The target is a reverse transcriptase from Benincaseae, possibly a single domain of it.

Target sequence: MSCVVQSSLVIEIVRRQSEDINLQKKLEKSKKGLEVEFELRTDRAIVKQGRLCVSNISKLKNAILEEAHSATYTMHPGSTKMYRTLKKTYWWSGMKREIAEYVDRCLICQ

Starting nanobody, numbered sequentially rather than by an antibody scheme: QVQLVESGGGLVQPGRSLRLSCAASGYTIEYLKMAWYRQAPGKQRELVASIDNLDETEYADSVKGRFTISRDNGKNTVYLQMNSLKPEDTAVYYCNVGGGEYWGQGTQVTVSS

In silico complex, binder last:
Amino acid sequence: MSCVVQSSLVIEIVRRQSEDINLQKKLEKSKKGLEVEFELRTDRAIVKQGRLCVSNISKLKNAILEEAHSATYTMHPGSTKMYRTLKKTYWWSGMKREIAEYVDRCLICQ
Amino acid sequence: QVQLVESGGGLVQPGRSLRLSCAASGYTIEYLKMAWYRQAPGKQRELVASIDNLDETEYADSVKGRFTISRDNGKNTVYLQMNSLKPEDTAVYYCNVGGGEYWGQGTQVTVSS
Repeated sequence: MSCVVQSSLVIEIVRRQSEDINLQKKLEKSKKGLEVEFELRTDRAIVKQGRLCVSNISKLKNAILEEAHSATYTMHPGSTKMYRTLKKTYWWSGMKREIAEYVDRCLICQ
Repeated sequence: QVQLVESGGGLVQPGRSLRLSCAASGYTIEYLKMAWYRQAPGKQRELVASIDNLDETEYADSVKGRFTISRDNGKNTVYLQMNSLKPEDTAVYYCNVGGGEYWGQGTQVTVSS
């Protein structure tokens, strides 16, 4: 028997989309052809051009940023490299700026 | 625009059942957290049951085992099956869409002999 394995963070991101009326409006507009960037995946996740939409919830965004920042390959990269990595998977409004702010607050990078 | 229309309330004797319906328009409820709240006179509105986009449900302790929330995505409708009704279940029942911003007009449930 095969199983679909999802991280607890991804499951929480998808669940919290159900409380995000603005994201739902964007999805409905895309279904009507007014915006074509948002779509629903088979696992019920809302994505923007394939990137998992993250609602404006500090706990979720911080979890994503912390995981990416502690990745062992990147000895605290500048915000541009961190953004390039994260944008392959995630989307939220103001993402690039918020990553820069996160990097600026990192005591090790100072 | 979003509209929520509750129906199915009424006056019933203790121990009987009612099924409430909430028909939604303007949004696809399949992707949204839907909830039932109730408000008795002189009391604050309280959560009764909810169902999220992954079909996980929650219930107030006072209704567990007696009430069941469900939805029919084809009809864009949420239901509340209320069994073993008690006088303390008397309230106006409201349907709510995730985000807390949209409410129906409410349907009265009165449980009395």

All structures and outcomes here are computed predictions, untested by experiment.

## Round 1: N53R and Y102S

The starting nanobody is the first baseline. Its Asn53, in CDR2, rests against target Ser18, hydrogen-bonds to the backbone of Val14 and, through its own backbone, to Arg44. Binder Tyr102, in CDR3, grazes target Lys25. The variant ranks far lower and has no reliable placement. Arginine may be too long for the asparagine's niche, although neither replacement is isolated.

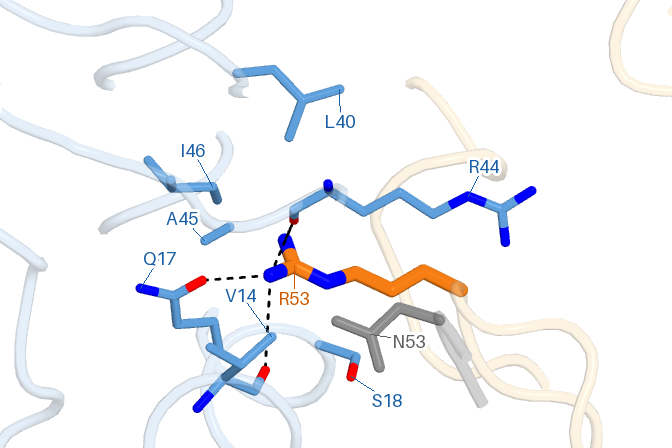
N53R near target Val14, Ser18 and Arg44, with the old side chain gray, the new one orange and target residues blue. The close-ups each come from a single predicted structure, whose polar contacts are dashed; the text follows the consensus of the predictions, so the two can differ.

## Round 2: E30Q and D52E

Binder Glu30, in CDR1, brushes target Arg44, while Asp52, in CDR2, forms a salt bridge with target Arg15. The pair comes out far behind in the prediction. No dependable pose emerges, so contacts cannot explain why such conservative replacements cost so much.

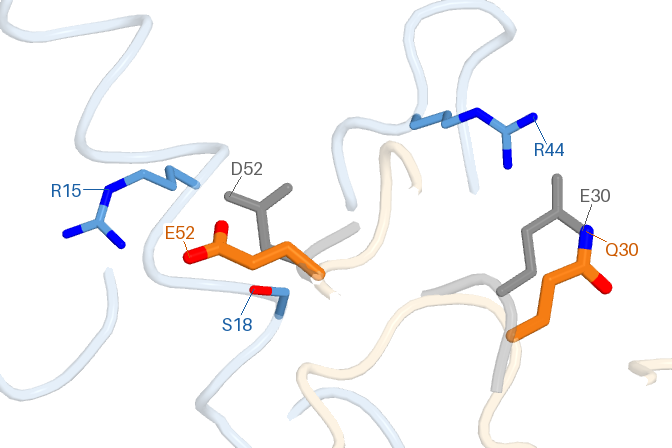
D52E and E30Q beside target Arg15, Ser18 and Arg44.

## Round 3: Y27H and L54M

Tyr27 of CDR1 lies against target Gln24 and Lys25, and Leu54 of CDR2 against target Arg15 and Arg44. Predicted affinity is lower. His27 now meets target Gln24 and Glu28, and Met54 meets target Val14. Binder Thr28 loses its hydrogen bond to Glu28 and binder Asp55 its salt bridge to Arg44, which plausibly accounts for the decline.

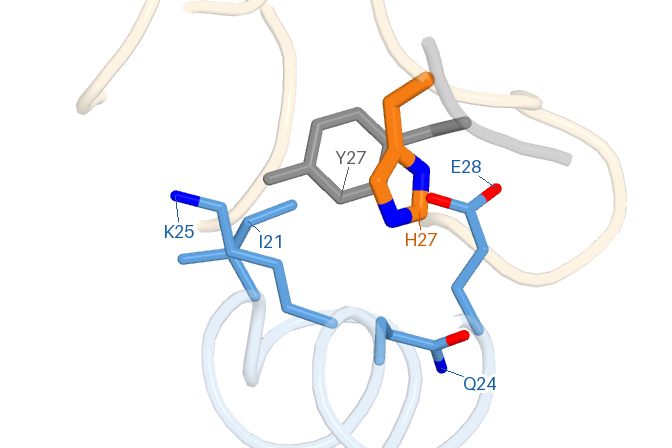
Y27H among target Gln24, Lys25 and Glu28.

## Round 4: D52T and L54Q

Both original CDR2 residues touch target Arg15, and Asp52 pairs with its charge. These replacements are predicted to destabilize the complex greatly. The variant cannot be placed with confidence, perhaps because charge pairing and nonpolar packing are reduced together.

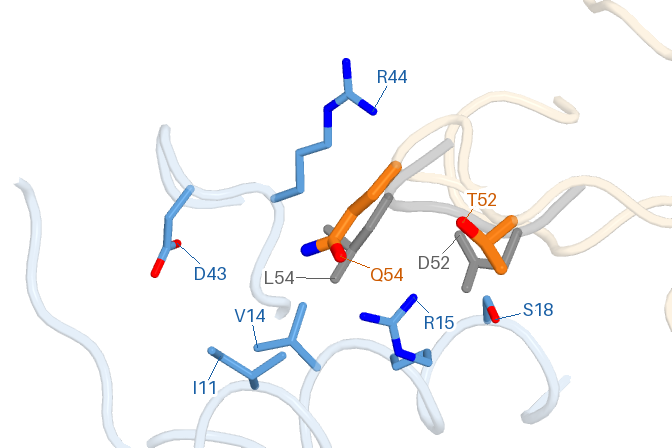
L54Q and D52T, overlaid on the baseline pose, near target Arg15 and Arg44.

## Round 5: N53H and G99A

Binder Asn53 links target Val14 and Arg44, whereas Gly99, in CDR3, only skims target Glu19. This design ranks far lower, with its position unresolved. Like arginine, histidine may fit the asparagine's site poorly, though G99A could contribute.

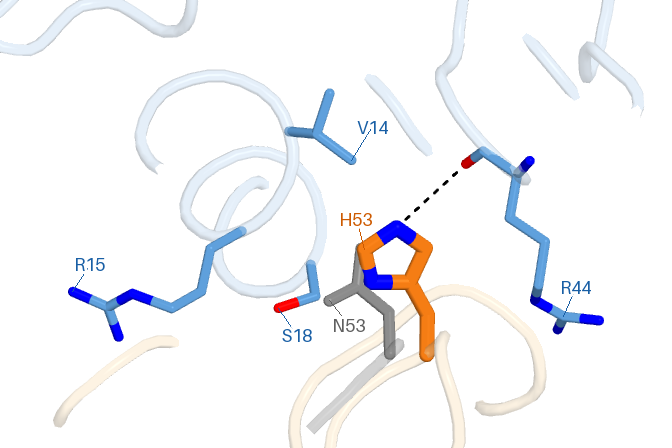
N53H with target Val14, Ser18 and Arg44.

## Round 6: L32I and Y102P

Leu32 of CDR1 leans on target Gln24, and binder Tyr102 just reaches target Lys25. The prediction puts this variant behind and yields no trustworthy pose. Proline, which restricts the backbone and may distort CDR3, is the likelier cause.

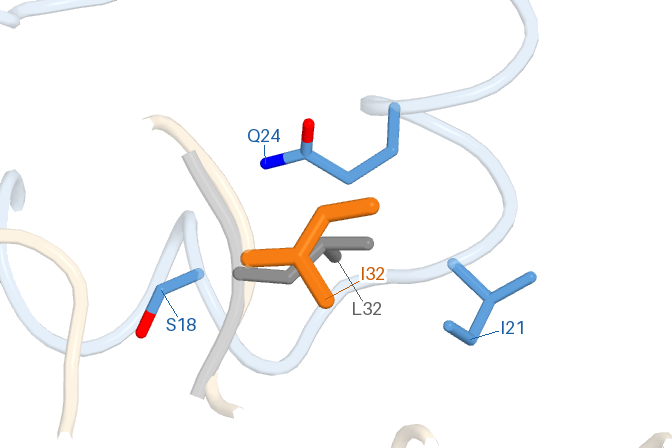
L32I near target Ile21 and Gln24.

## Round 7: L32D and L54Y

Binder Leu32 offers nonpolar surface to target Gln24, as Leu54 does to target Arg15 and Arg44. Predicted affinity is far lower without them. The new contacts are uncertain, but partly burying an aspartate or accommodating a bulky tyrosine could each be costly.

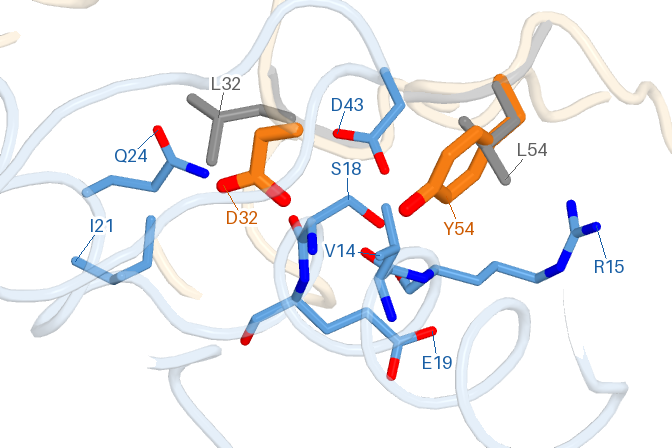
L54Y and L32D, overlaid on the baseline pose, near target Arg15 and Gln24.

## Round 8: Y27W and K33H

Binder Tyr27 contacts target Gln24 and Lys25. Lys33, also in CDR1, shares a backbone hydrogen bond with target Ser18 and a salt bridge with target Glu19. The ranking is about unchanged, and the baseline stays. Trp27 extends to target Ile21 and Glu28, while His33 keeps the backbone bond. The broader packing may offset the loss of the salt bridge and of binder Thr28's hydrogen bond.

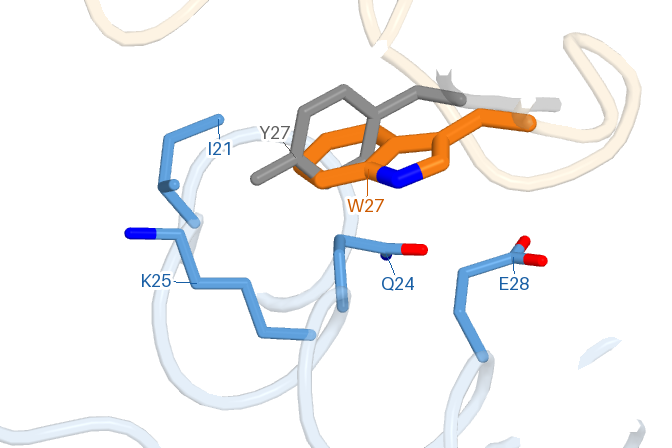
Y27W against target Ile21, Gln24, Lys25 and Glu28.

## Round 9: L32I and N53R

Binder Leu32 adjoins target Gln24, and Asn53 sits among target Val14, Ser18 and Arg44. The combination falls far behind in the prediction and finds no settled pose. N53R is shared with round 1, which strengthens the inference that the asparagine matters.

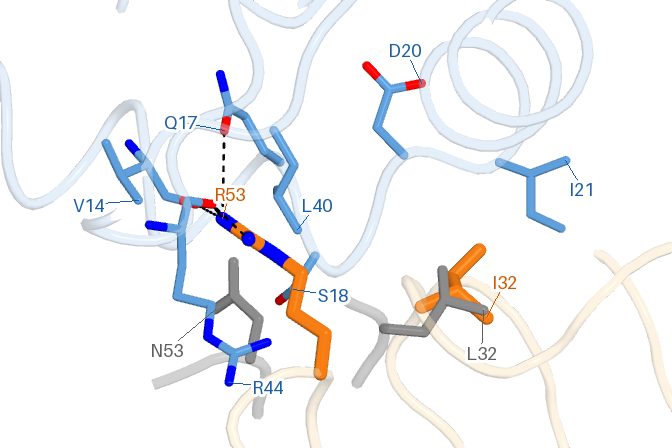
N53R and L32I near target Val14, Ser18, Ile21 and Arg44.

## Round 10: L54N and G99L

Binder Leu54 rests on target Arg15 and Arg44, and Gly99 lies at the edge of target Glu19. A large destabilization is predicted, with no clear binding geometry. Lost packing at position 54 or lost glycine flexibility in CDR3 could be responsible.

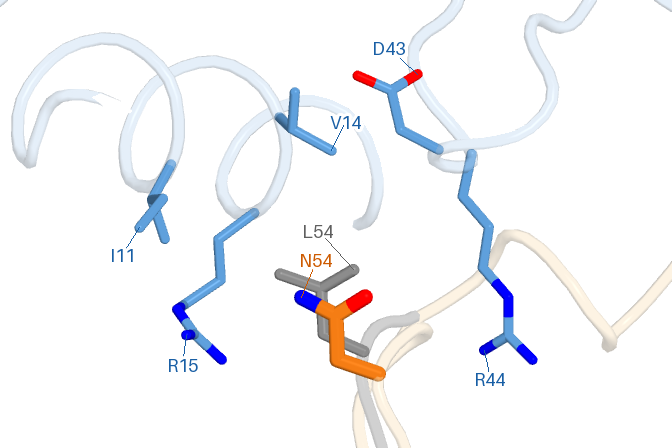
L54N, overlaid on the baseline pose, near target Val14, Arg15 and Arg44.

## Round 11: D52L and G98L

Binder Asp52 pairs with target Arg15, while Gly98, in CDR3, lightly contacts target Ser18, Glu19 and Ile21. The variant ranks lower, and its pose is unreliable. The leucines may supply too little packing to repay the lost salt bridge.

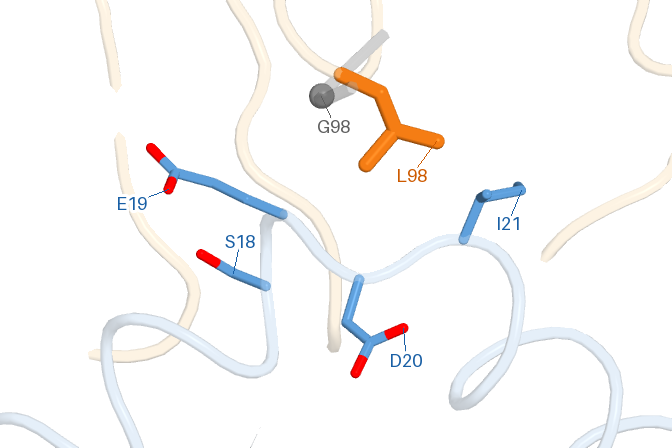
G98L beside target Ser18, Glu19 and Ile21.

## Round 12: D52W and G98L

Again the binder gives up the aspartate facing target Arg15 and the glycine near target Glu19. This design comes out about level with the baseline, which is retained. Trp52 covers target Arg15 and Glu19, Leu98 meets target Glu19 and Ile21, and binder Glu30 gains a salt bridge to target Arg44. Only position 52 differs from round 11, so tryptophan outperforms leucine here, possibly because an aromatic ring suits arginine's flat, charged group.

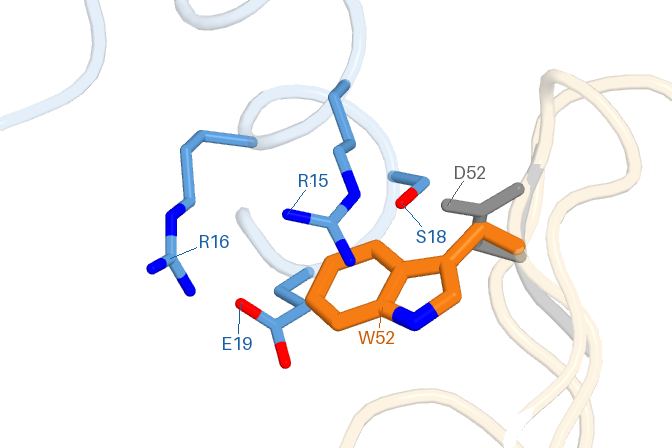
D52W beside target Arg15 and Glu19.

## Round 13: Y31V and E56R

Tyr31 of CDR1 contacts target Leu27 and Leu40, hydrogen-bonds to target Lys31 and makes a backbone bond to target Gln24. Glu56 of CDR2 scarcely reaches target Arg15. The variant ranks higher and becomes the baseline. Val31 keeps both leucine contacts without the hydrogen bonds, and binder Glu30 gains a salt bridge to target Arg44. Arg56 presses against Arg15 despite their like charges, so the compact valine seems the likelier benefit, though it is not tested alone.

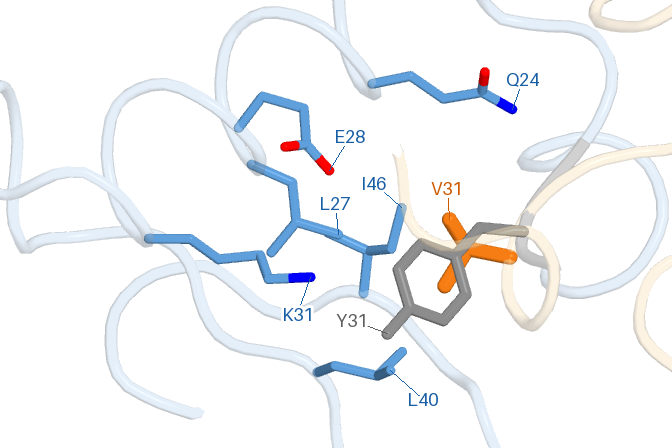
Y31V among target Leu27, Lys31 and Leu40.

## Round 14: R56S and G98A

Binder Arg56 crowds the positive charge of target Arg15, and Gly98 grazes target Ile21. Predicted affinity is higher, and both replacements carry forward. Ser56 hardly contacts Arg15, Ala98 has no consistent partner, and binder Thr28 gains a backbone hydrogen bond to target Glu28. Relief of charge repulsion is a plausible reason, although alanine may also steady CDR3.

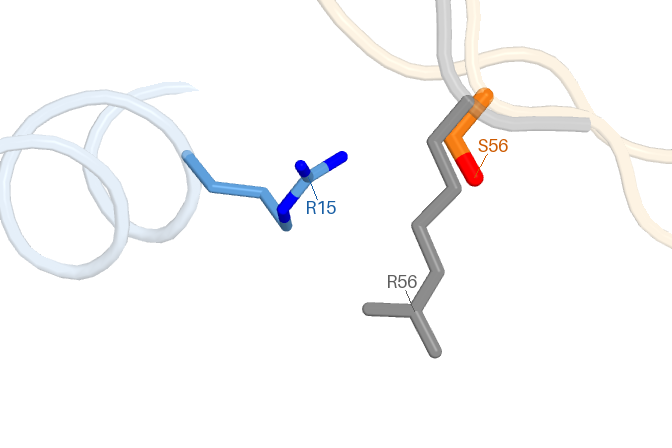
R56S next to target Arg15.

## Round 15: T28N and V31T

Binder Thr28 hydrogen-bonds to target Glu28 and Lys31, while Val31 nestles among target Gln24, Leu27, Leu40 and Ile46. Predicted affinity is essentially unchanged, so neither replacement is kept. Asn28 loses those bonds, but Thr31 hydrogen-bonds to Gln24 and still touches Leu40. The gains and losses appear to cancel.

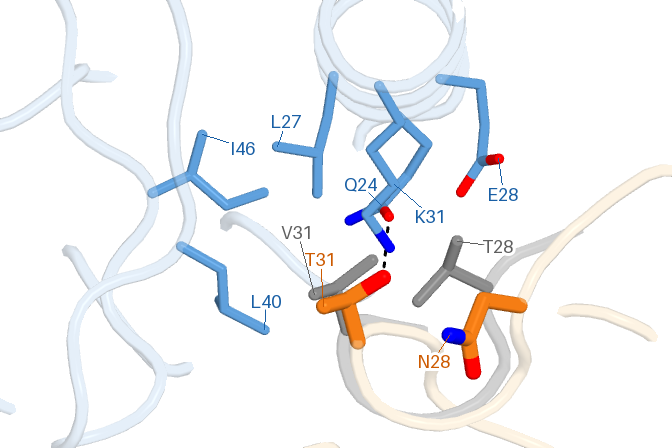
V31T and T28N near target Gln24, Glu28, Lys31 and Leu40.

## Round 16: L32I and L54T

In the baseline, Leu32 touches target Gln24, and Leu54 touches target Val14 and Arg15. The pair comes out ahead in the prediction and is adopted. Ile32 retains Gln24 and Thr54 retains Arg15. Binder Val31 trades packing against target Gln24 and Leu27 for a backbone bond to Gln24 and contact with Arg44, and binder Ala98 reaches target Glu19. The β-branched side chains may reseat the loops. Ile32 is tolerated here, suggesting that its partners drove the losses in rounds 6 and 9.

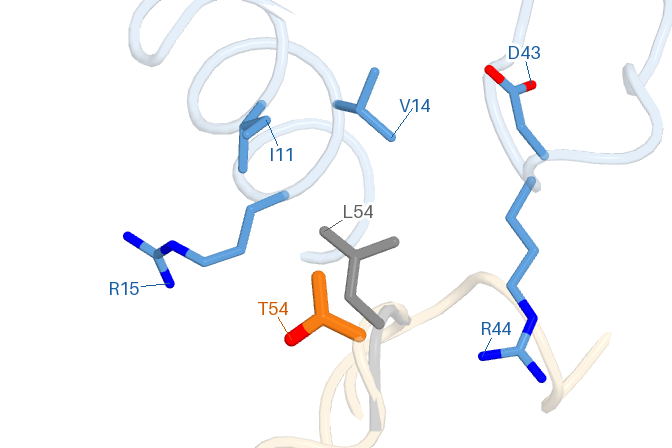
L54T beside target Val14, Arg15 and Arg44.

## What the predictions favor

The design from round 16 is the best overall. It carries Y31V, L32I, L54T, E56S and G98A and ranks far higher than the start, with moderate confidence in its predicted interface.

Final sequence: QVQLVESGGGLVQPGRSLRLSCAASGYTIEVIKMAWYRQAPGKQRELVASIDNTDSTEYADSVKGRFTISRDNGKNTVYLQMNSLKPEDTAVYYCNVAGGEYWGQGTQVTVSS

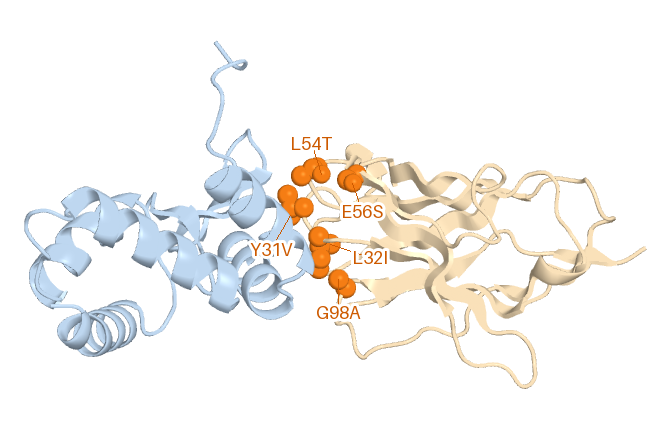
The final complex, with the target pale blue, the binder pale orange and side chains that differ from the start as orange spheres.

CDR1 and CDR2 carry the modelled interface. In CDR1, the predictions favor an aromatic residue at 27, a hydrogen-bonding threonine at 28 facing target Glu28 and Lys31, a compact side chain at 31 against target Leu40, and a branched nonpolar one at 32. Binder Lys33 links target Ser18 and Glu19, though its charge appears replaceable. In CDR2, they favor Asn53 for its hydrogen bonds, threonine at 54 alongside Ile32, and a small neutral residue at 56. Acidic side chains at binder positions 30 and 55 complement target Arg44.

The predictions argue for keeping binder Asp52, even though its initial salt bridge is not among the final contacts; only tryptophan, paired with Leu98, matches it. They disfavor designs with larger residues at binder positions 53 or 99, aspartate at 32, tyrosine or an amide at 54, or proline at 102, although each of these cautions rests on paired replacements.